Designing a minibinder against a PTS system IIB subunit

The target is the lactose/cellobiose-specific IIB subunit of a PTS system from Anaerofustis.

Target sequence: MITVLVVCGSGVATSTLASEKLKSLCKDENIEIDTYQCKTSDAKARKKMIDPDIIVTTTNMNEEFDIPVINGKALISEVGIKEFKLEFFEAMVKLLGSKSSSVQNG

Starting minibinder: SEEEVEREIRRLFRERGVPREDAERFIRFLRRNEDDRDEIEHLVEIIERYFEGDEEERRPYRRGAEAILEELVEVHGEEGEELREIIERLLENR

Backbone model:
């Protein structure tokens, strides 16, 4: 199962909306995901504790991580949602393919 | 760009019959709060789509705008609430 960390600015309203929209998009593709939310200030600690497969942001984030970080502002606005979906699901396919290959290894 | 966003704010308010003073207050918020520029530019894009869409298409845009405004209120308190009131007047003016 793919785990997504959804990162917002100082508040949480946009990450809640983004998480809901993201789960809906995944359900349309018959993919179930776990989502967790945090603020940008907590992202480093949350990434370490949750060990997510991918980060989706609702604002610009300057921090770099060793996992994919995808700009998810389109989840809030619908503007650029087609491009977001292509980027996000391309990453999902790679993650699902990788997990399938190594499932028995742990 | 900032200049394009400011022009679009003035255009949106004028086309909807909302006082120019409200447009200028919104622009002053944008200029004063550079750390929020990305979110504010995003808000403007949502509002543009809200007015371009059919009624069925408007709900996601309204939800998106409300989420950004709620977040700005969380961060800026009264200044954010003033912006929310301005935007609510804009969105209610059909």

Every structure and change in binding described here is a computational prediction, not a laboratory observation.

What happens if we change E to P at position 39, in the binder's third helix? The mutant ranks lower than the starting design. The glutamate only grazes target T59, yet with proline the model cannot place the binder reliably. Proline lacks the backbone NH that helps hold a helix together, so the cost is probably structural.

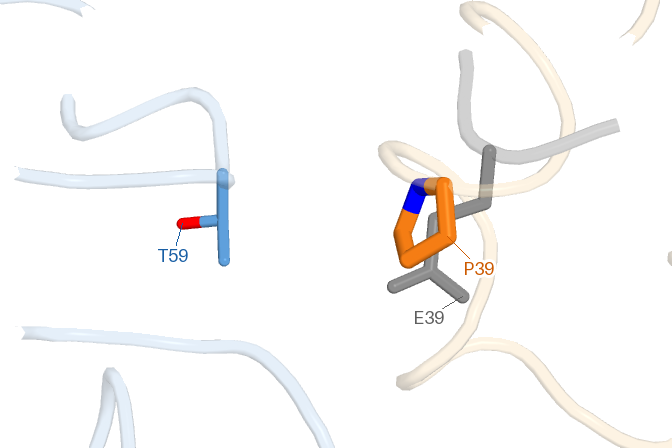
E to P at position 39 beside target T59, with the old side chain gray, the new one orange and target residues blue. Here and below, any dashes link polar atoms that lie close in one sampled model; the discussion ignores those that don't recur across predictions.

How about H to L at position 42, a turn further along? The modelled interface improves, and this mutant becomes the working design. Histidine rests against target K73, I76 and S77 and hydrogen bonds to S77. Leucine gives up the bond but keeps the packing, while binder E45 gains a contact with target V79. A nonpolar side chain may better suit I76 and the hydrocarbon stem of K73.

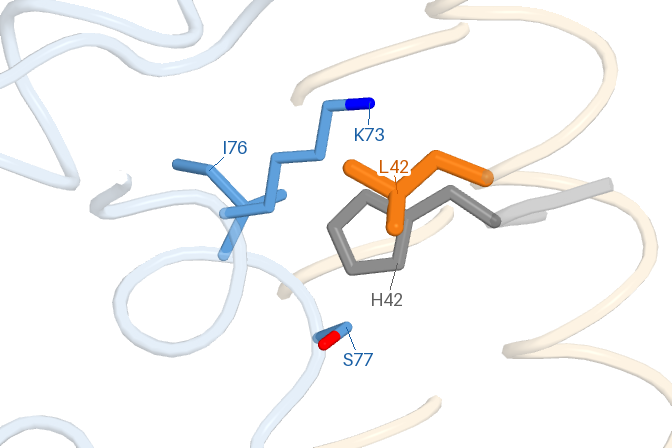
H to L at position 42, with target K73, I76 and S77.

What does E to T at position 71, in the fourth helix, do? It makes a poorer predicted binder. Glutamate hydrogen bonds to the target backbone at S10, G11, A13 and T14, and to the T14 side chain. Threonine merely touches G11. Short and uncharged, it seems unable to stand in for the carboxylate.

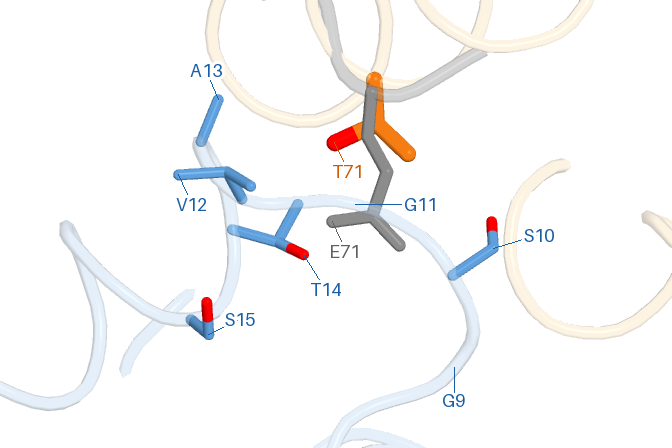
E to T at position 71, with the target stretch from G9 to S15.

And G to A at position 64, in the same helix? This mutant ranks far lower. Glycine lies just within reach of target L17 and I76, and adding a methyl group leaves the model unsure where the binder sits. There may be no room for a side chain here.

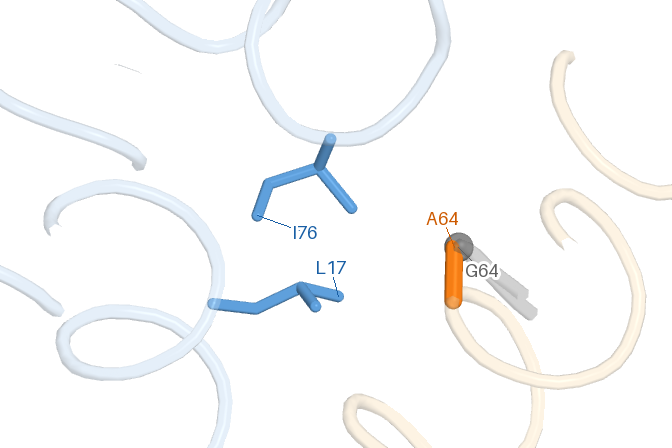
G to A at position 64, near target L17 and I76.

How does G to N at position 64 compare with the working design? It is much less likely to bind, by the model. Glycine's light touch on target L17 and I76 again gives way to an uncertain placement. Since a polar replacement fails as the nonpolar one does, size is the likelier problem.

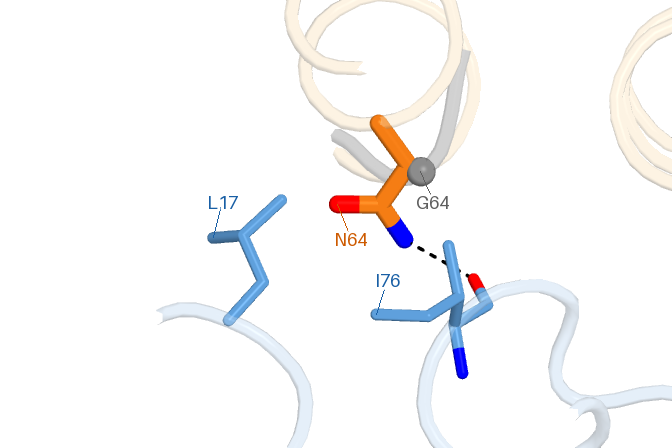
G to N at position 64, near target L17 and I76.

What comes of L to E at position 42? The mutant underperforms badly in silico. Leucine sits against target K73, I76 and S77, whereas glutamate yields no dependable complex. An acid might seem a natural partner for K73, but burying its charge beside I76 probably costs more than any pairing returns.

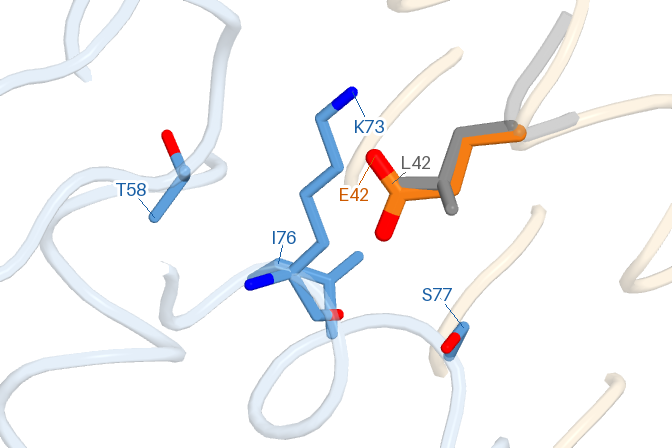
L to E at position 42, overlaid on the earlier design's pose, with target T58, K73, I76 and S77.

What about E to Y at position 74, further along the fourth helix? The modelled interface deteriorates. Glutamate skims target G11, V12 and A13, while tyrosine finds no lasting contact. The larger ring apparently has no surface to settle on.

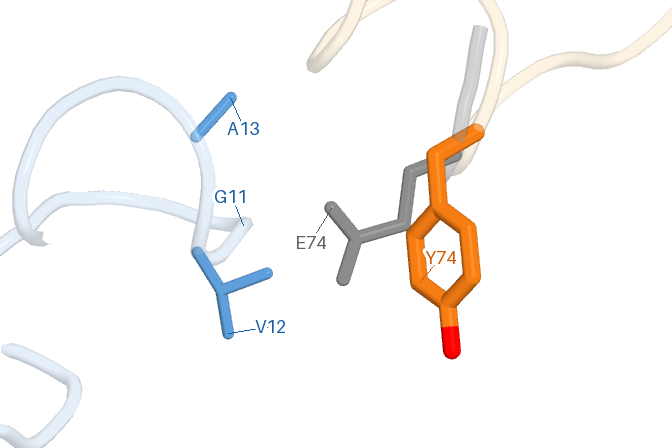
E to Y at position 74, with target G11, V12 and A13.

How does the fourth helix respond to I to F at position 68? The result is a far poorer predicted binder. Isoleucine meets target I76 in a hydrophobic contact, and with phenylalanine the model finds no convincing arrangement of the two proteins. Both side chains are nonpolar, which suggests the trouble is the ring's size or shape.

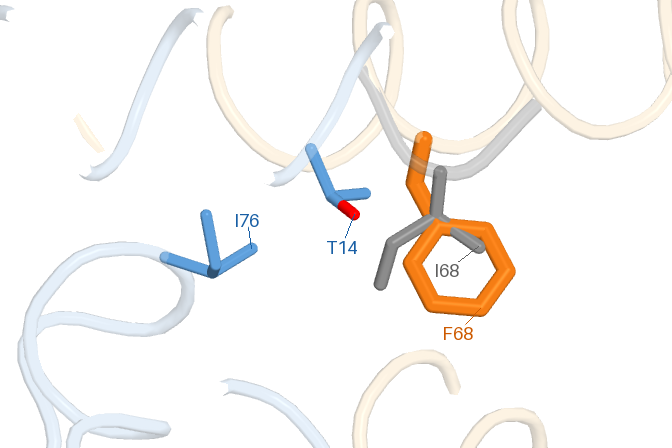
I to F at position 68, overlaid on the earlier design's pose, with target T14 and I76.

What is the effect of E to D at position 71? This mutant ranks higher and becomes the working design. Aspartate hydrogen bonds to the target backbone at V12 in place of S10 and G11, keeps the bonds to A13 and T14, and adds packing against A13. Binder E39 now touches target S10, bonding to its backbone and side chain. Here a target loop runs into a helix, a place where exposed backbone NH groups often welcome a negative charge. Together with the threonine result, this suggests that the carboxylate matters and fits better on a shorter stem.

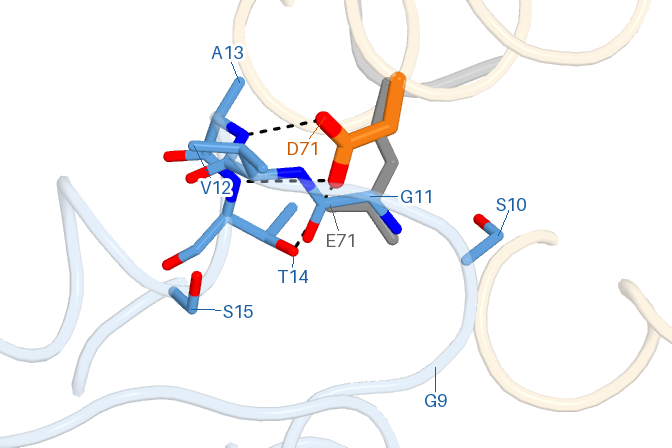
E to D at position 71, with the target stretch from G9 to S15.

How does L to F at position 90, in the fifth helix, fare? It outperforms the working design in silico and is carried forward. Neither residue keeps any contact with the target. Elsewhere, binder D38 gains packing against target T59, while binder E45 and I46 lose theirs against target V79 and I76, respectively. These shifts do not explain the gain, which might arise within the binder's own fold.

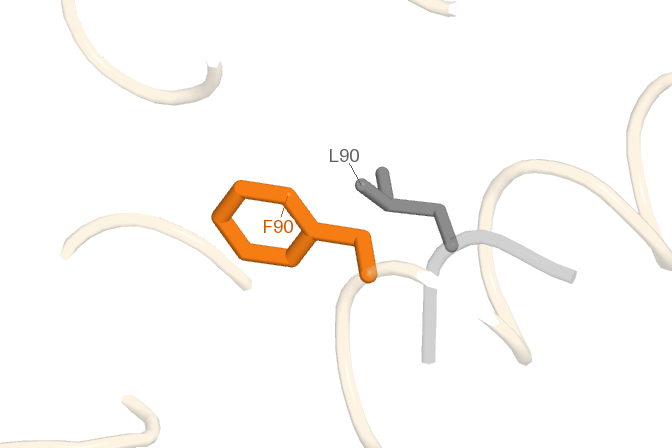
L to F at position 90, with no target residue near enough to draw.

What follows from Y to R at position 61, in the fourth helix? The ranking is about the same, so the working design keeps tyrosine. The ring lies against target S77 and E78, whereas arginine retains only E78 and forms no salt bridge with it. Binder E45 regains target V79, perhaps offsetting the loss.

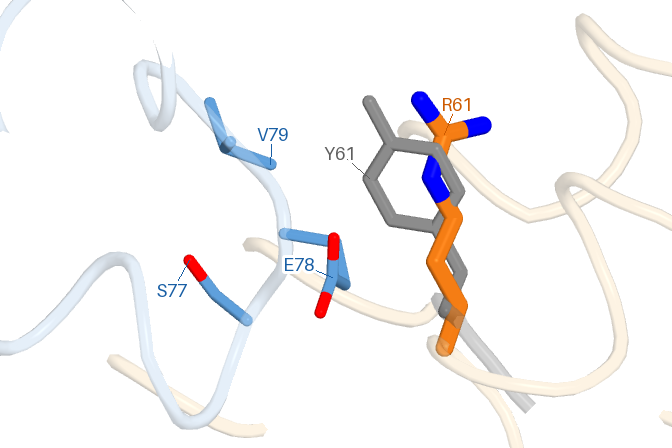
Y to R at position 61, with target S77, E78 and V79.

And L to F at position 42? The modelled interface deteriorates sharply. Leucine at this stage contacts target K73 and I76, and phenylalanine adds S77. However, binder D38 loses its hydrogen bond to target T59 and its packing against T59 and N60. The bulkier ring may nudge that part of the helix away.

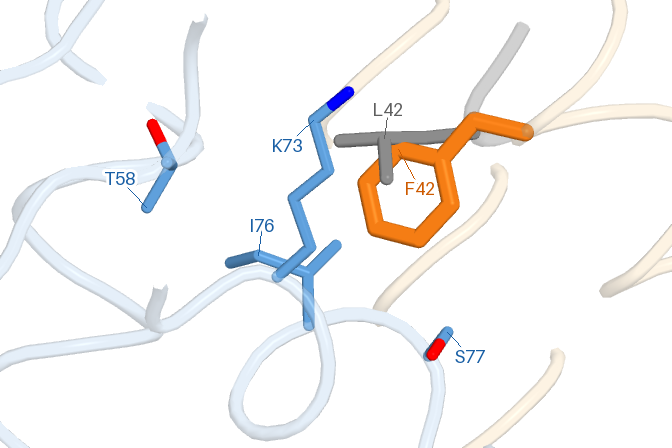
L to F at position 42, with target T58, K73, I76 and S77.

Where does I to E at position 46, in the third helix, lead? To a mutant that is far less likely to bind, by the model. Isoleucine leans on target S77, but with glutamate the binder has no well-defined position. As at position 42, an acid seems a poor substitute for nonpolar packing against this target helix.

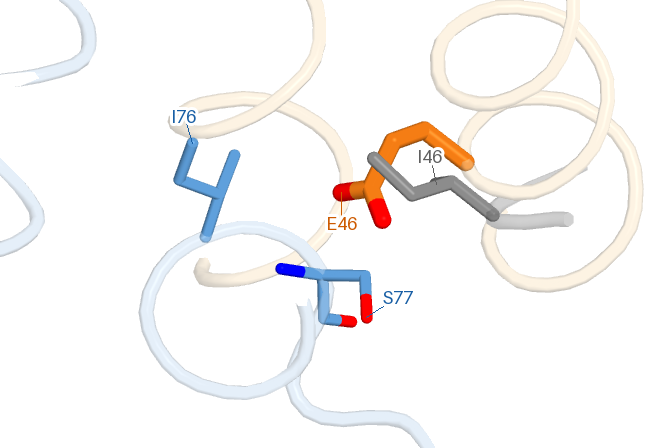
I to E at position 46, with target I76 and S77.

What does R to E at position 63, in the fourth helix, bring? It gives a better predicted binder, which becomes the working design. Both side chains only brush target L17, and binder D38 loses its bond to target T59 and its packing against T59 and N60. The contacts do not account for the improvement. The same losses accompany phenylalanine at position 42, so they alone are unlikely to explain that mutant's steep fall.

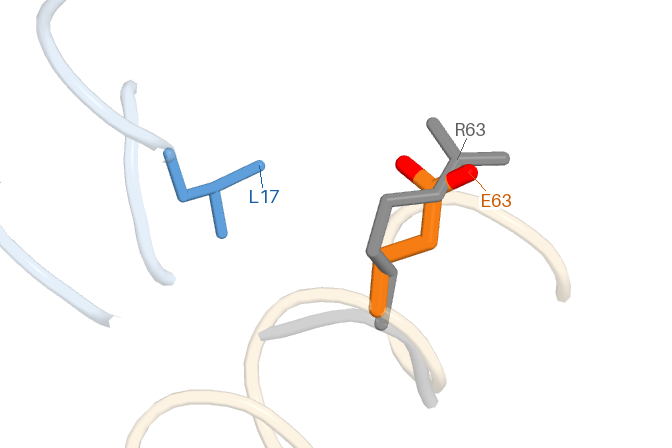
R to E at position 63, beside target L17.

What about R to A at position 49, in the third helix? The mutant underperforms in silico. Arginine and alanine each make only glancing contact with target V79, and binder L42 even regains target S77. The contacts leave this result unexplained.

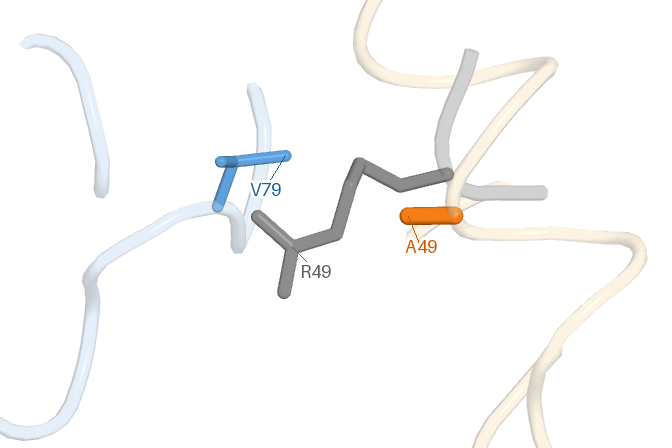
R to A at position 49, beside target V79.

How does Y to R at position 61 fare now that the binder carries E63? This time it ranks lower. Tyrosine rests against target E78 and V79, while arginine only skirts S77, E78 and V79. Looser packing is a plausible cause, and the repeat shows that a replacement's effect can depend on the surrounding sequence.

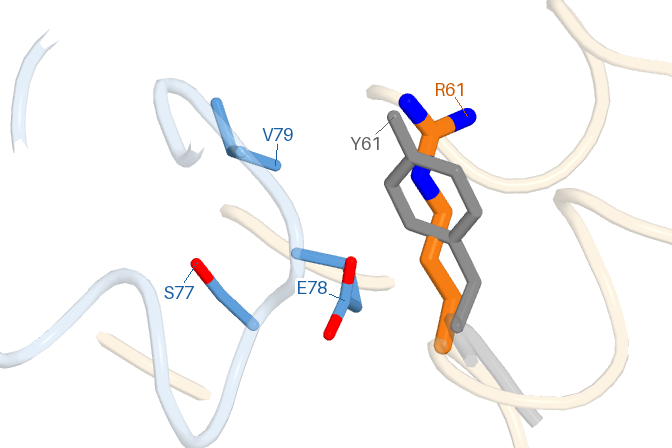
Y to R at position 61, with target S77, E78 and V79.

The best design overall ranks far higher than the start and has a confidently predicted interface. It carries H to L at position 42, R to E at position 63, E to D at position 71 and L to F at position 90.

Final sequence: SEEEVEREIRRLFRERGVPREDAERFIRFLRRNEDDRDEIELLVEIIERYFEGDEEERRPYREGAEAILEDLVEVHGEEGEELREIIERFLENR

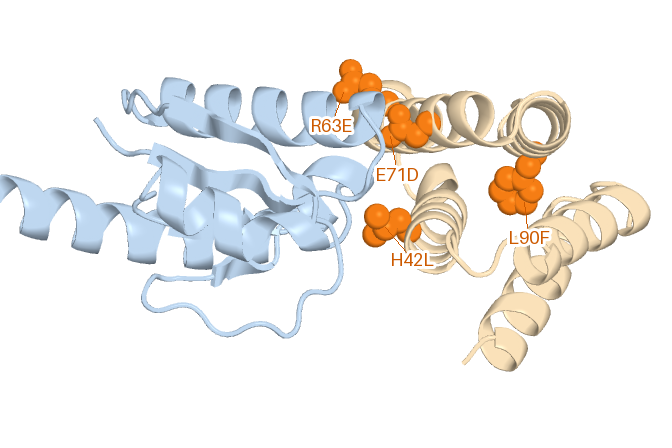
The final complex, with the target pale blue, the binder pale orange and side chains that differ from the start as orange spheres.

For this target, the predictions favor a binder that pairs a carboxylate anchor with closely fitted nonpolar packing. The anchor is binder position 71, where aspartate bonds to the target backbone from V12 to T14 and does better than glutamate, which in turn beats threonine. The packing comes from aliphatic binder side chains: L42 on target K73, I46 on target S77, and I68 on target T14 and I76. Around them, binder A67 and E70 lie against target A13, binder P60 and Y61 meet target E78, and binder D38 hydrogen bonds to target N60.

The model also prefers a binder with G64, R49, E63, E74 and F90, although these touch the target lightly or not at all. It disfavors proline at position 39, and its heaviest penalties fall on acids at 42 or 46, phenylalanine at 42 or 68, and even a small side chain at 64.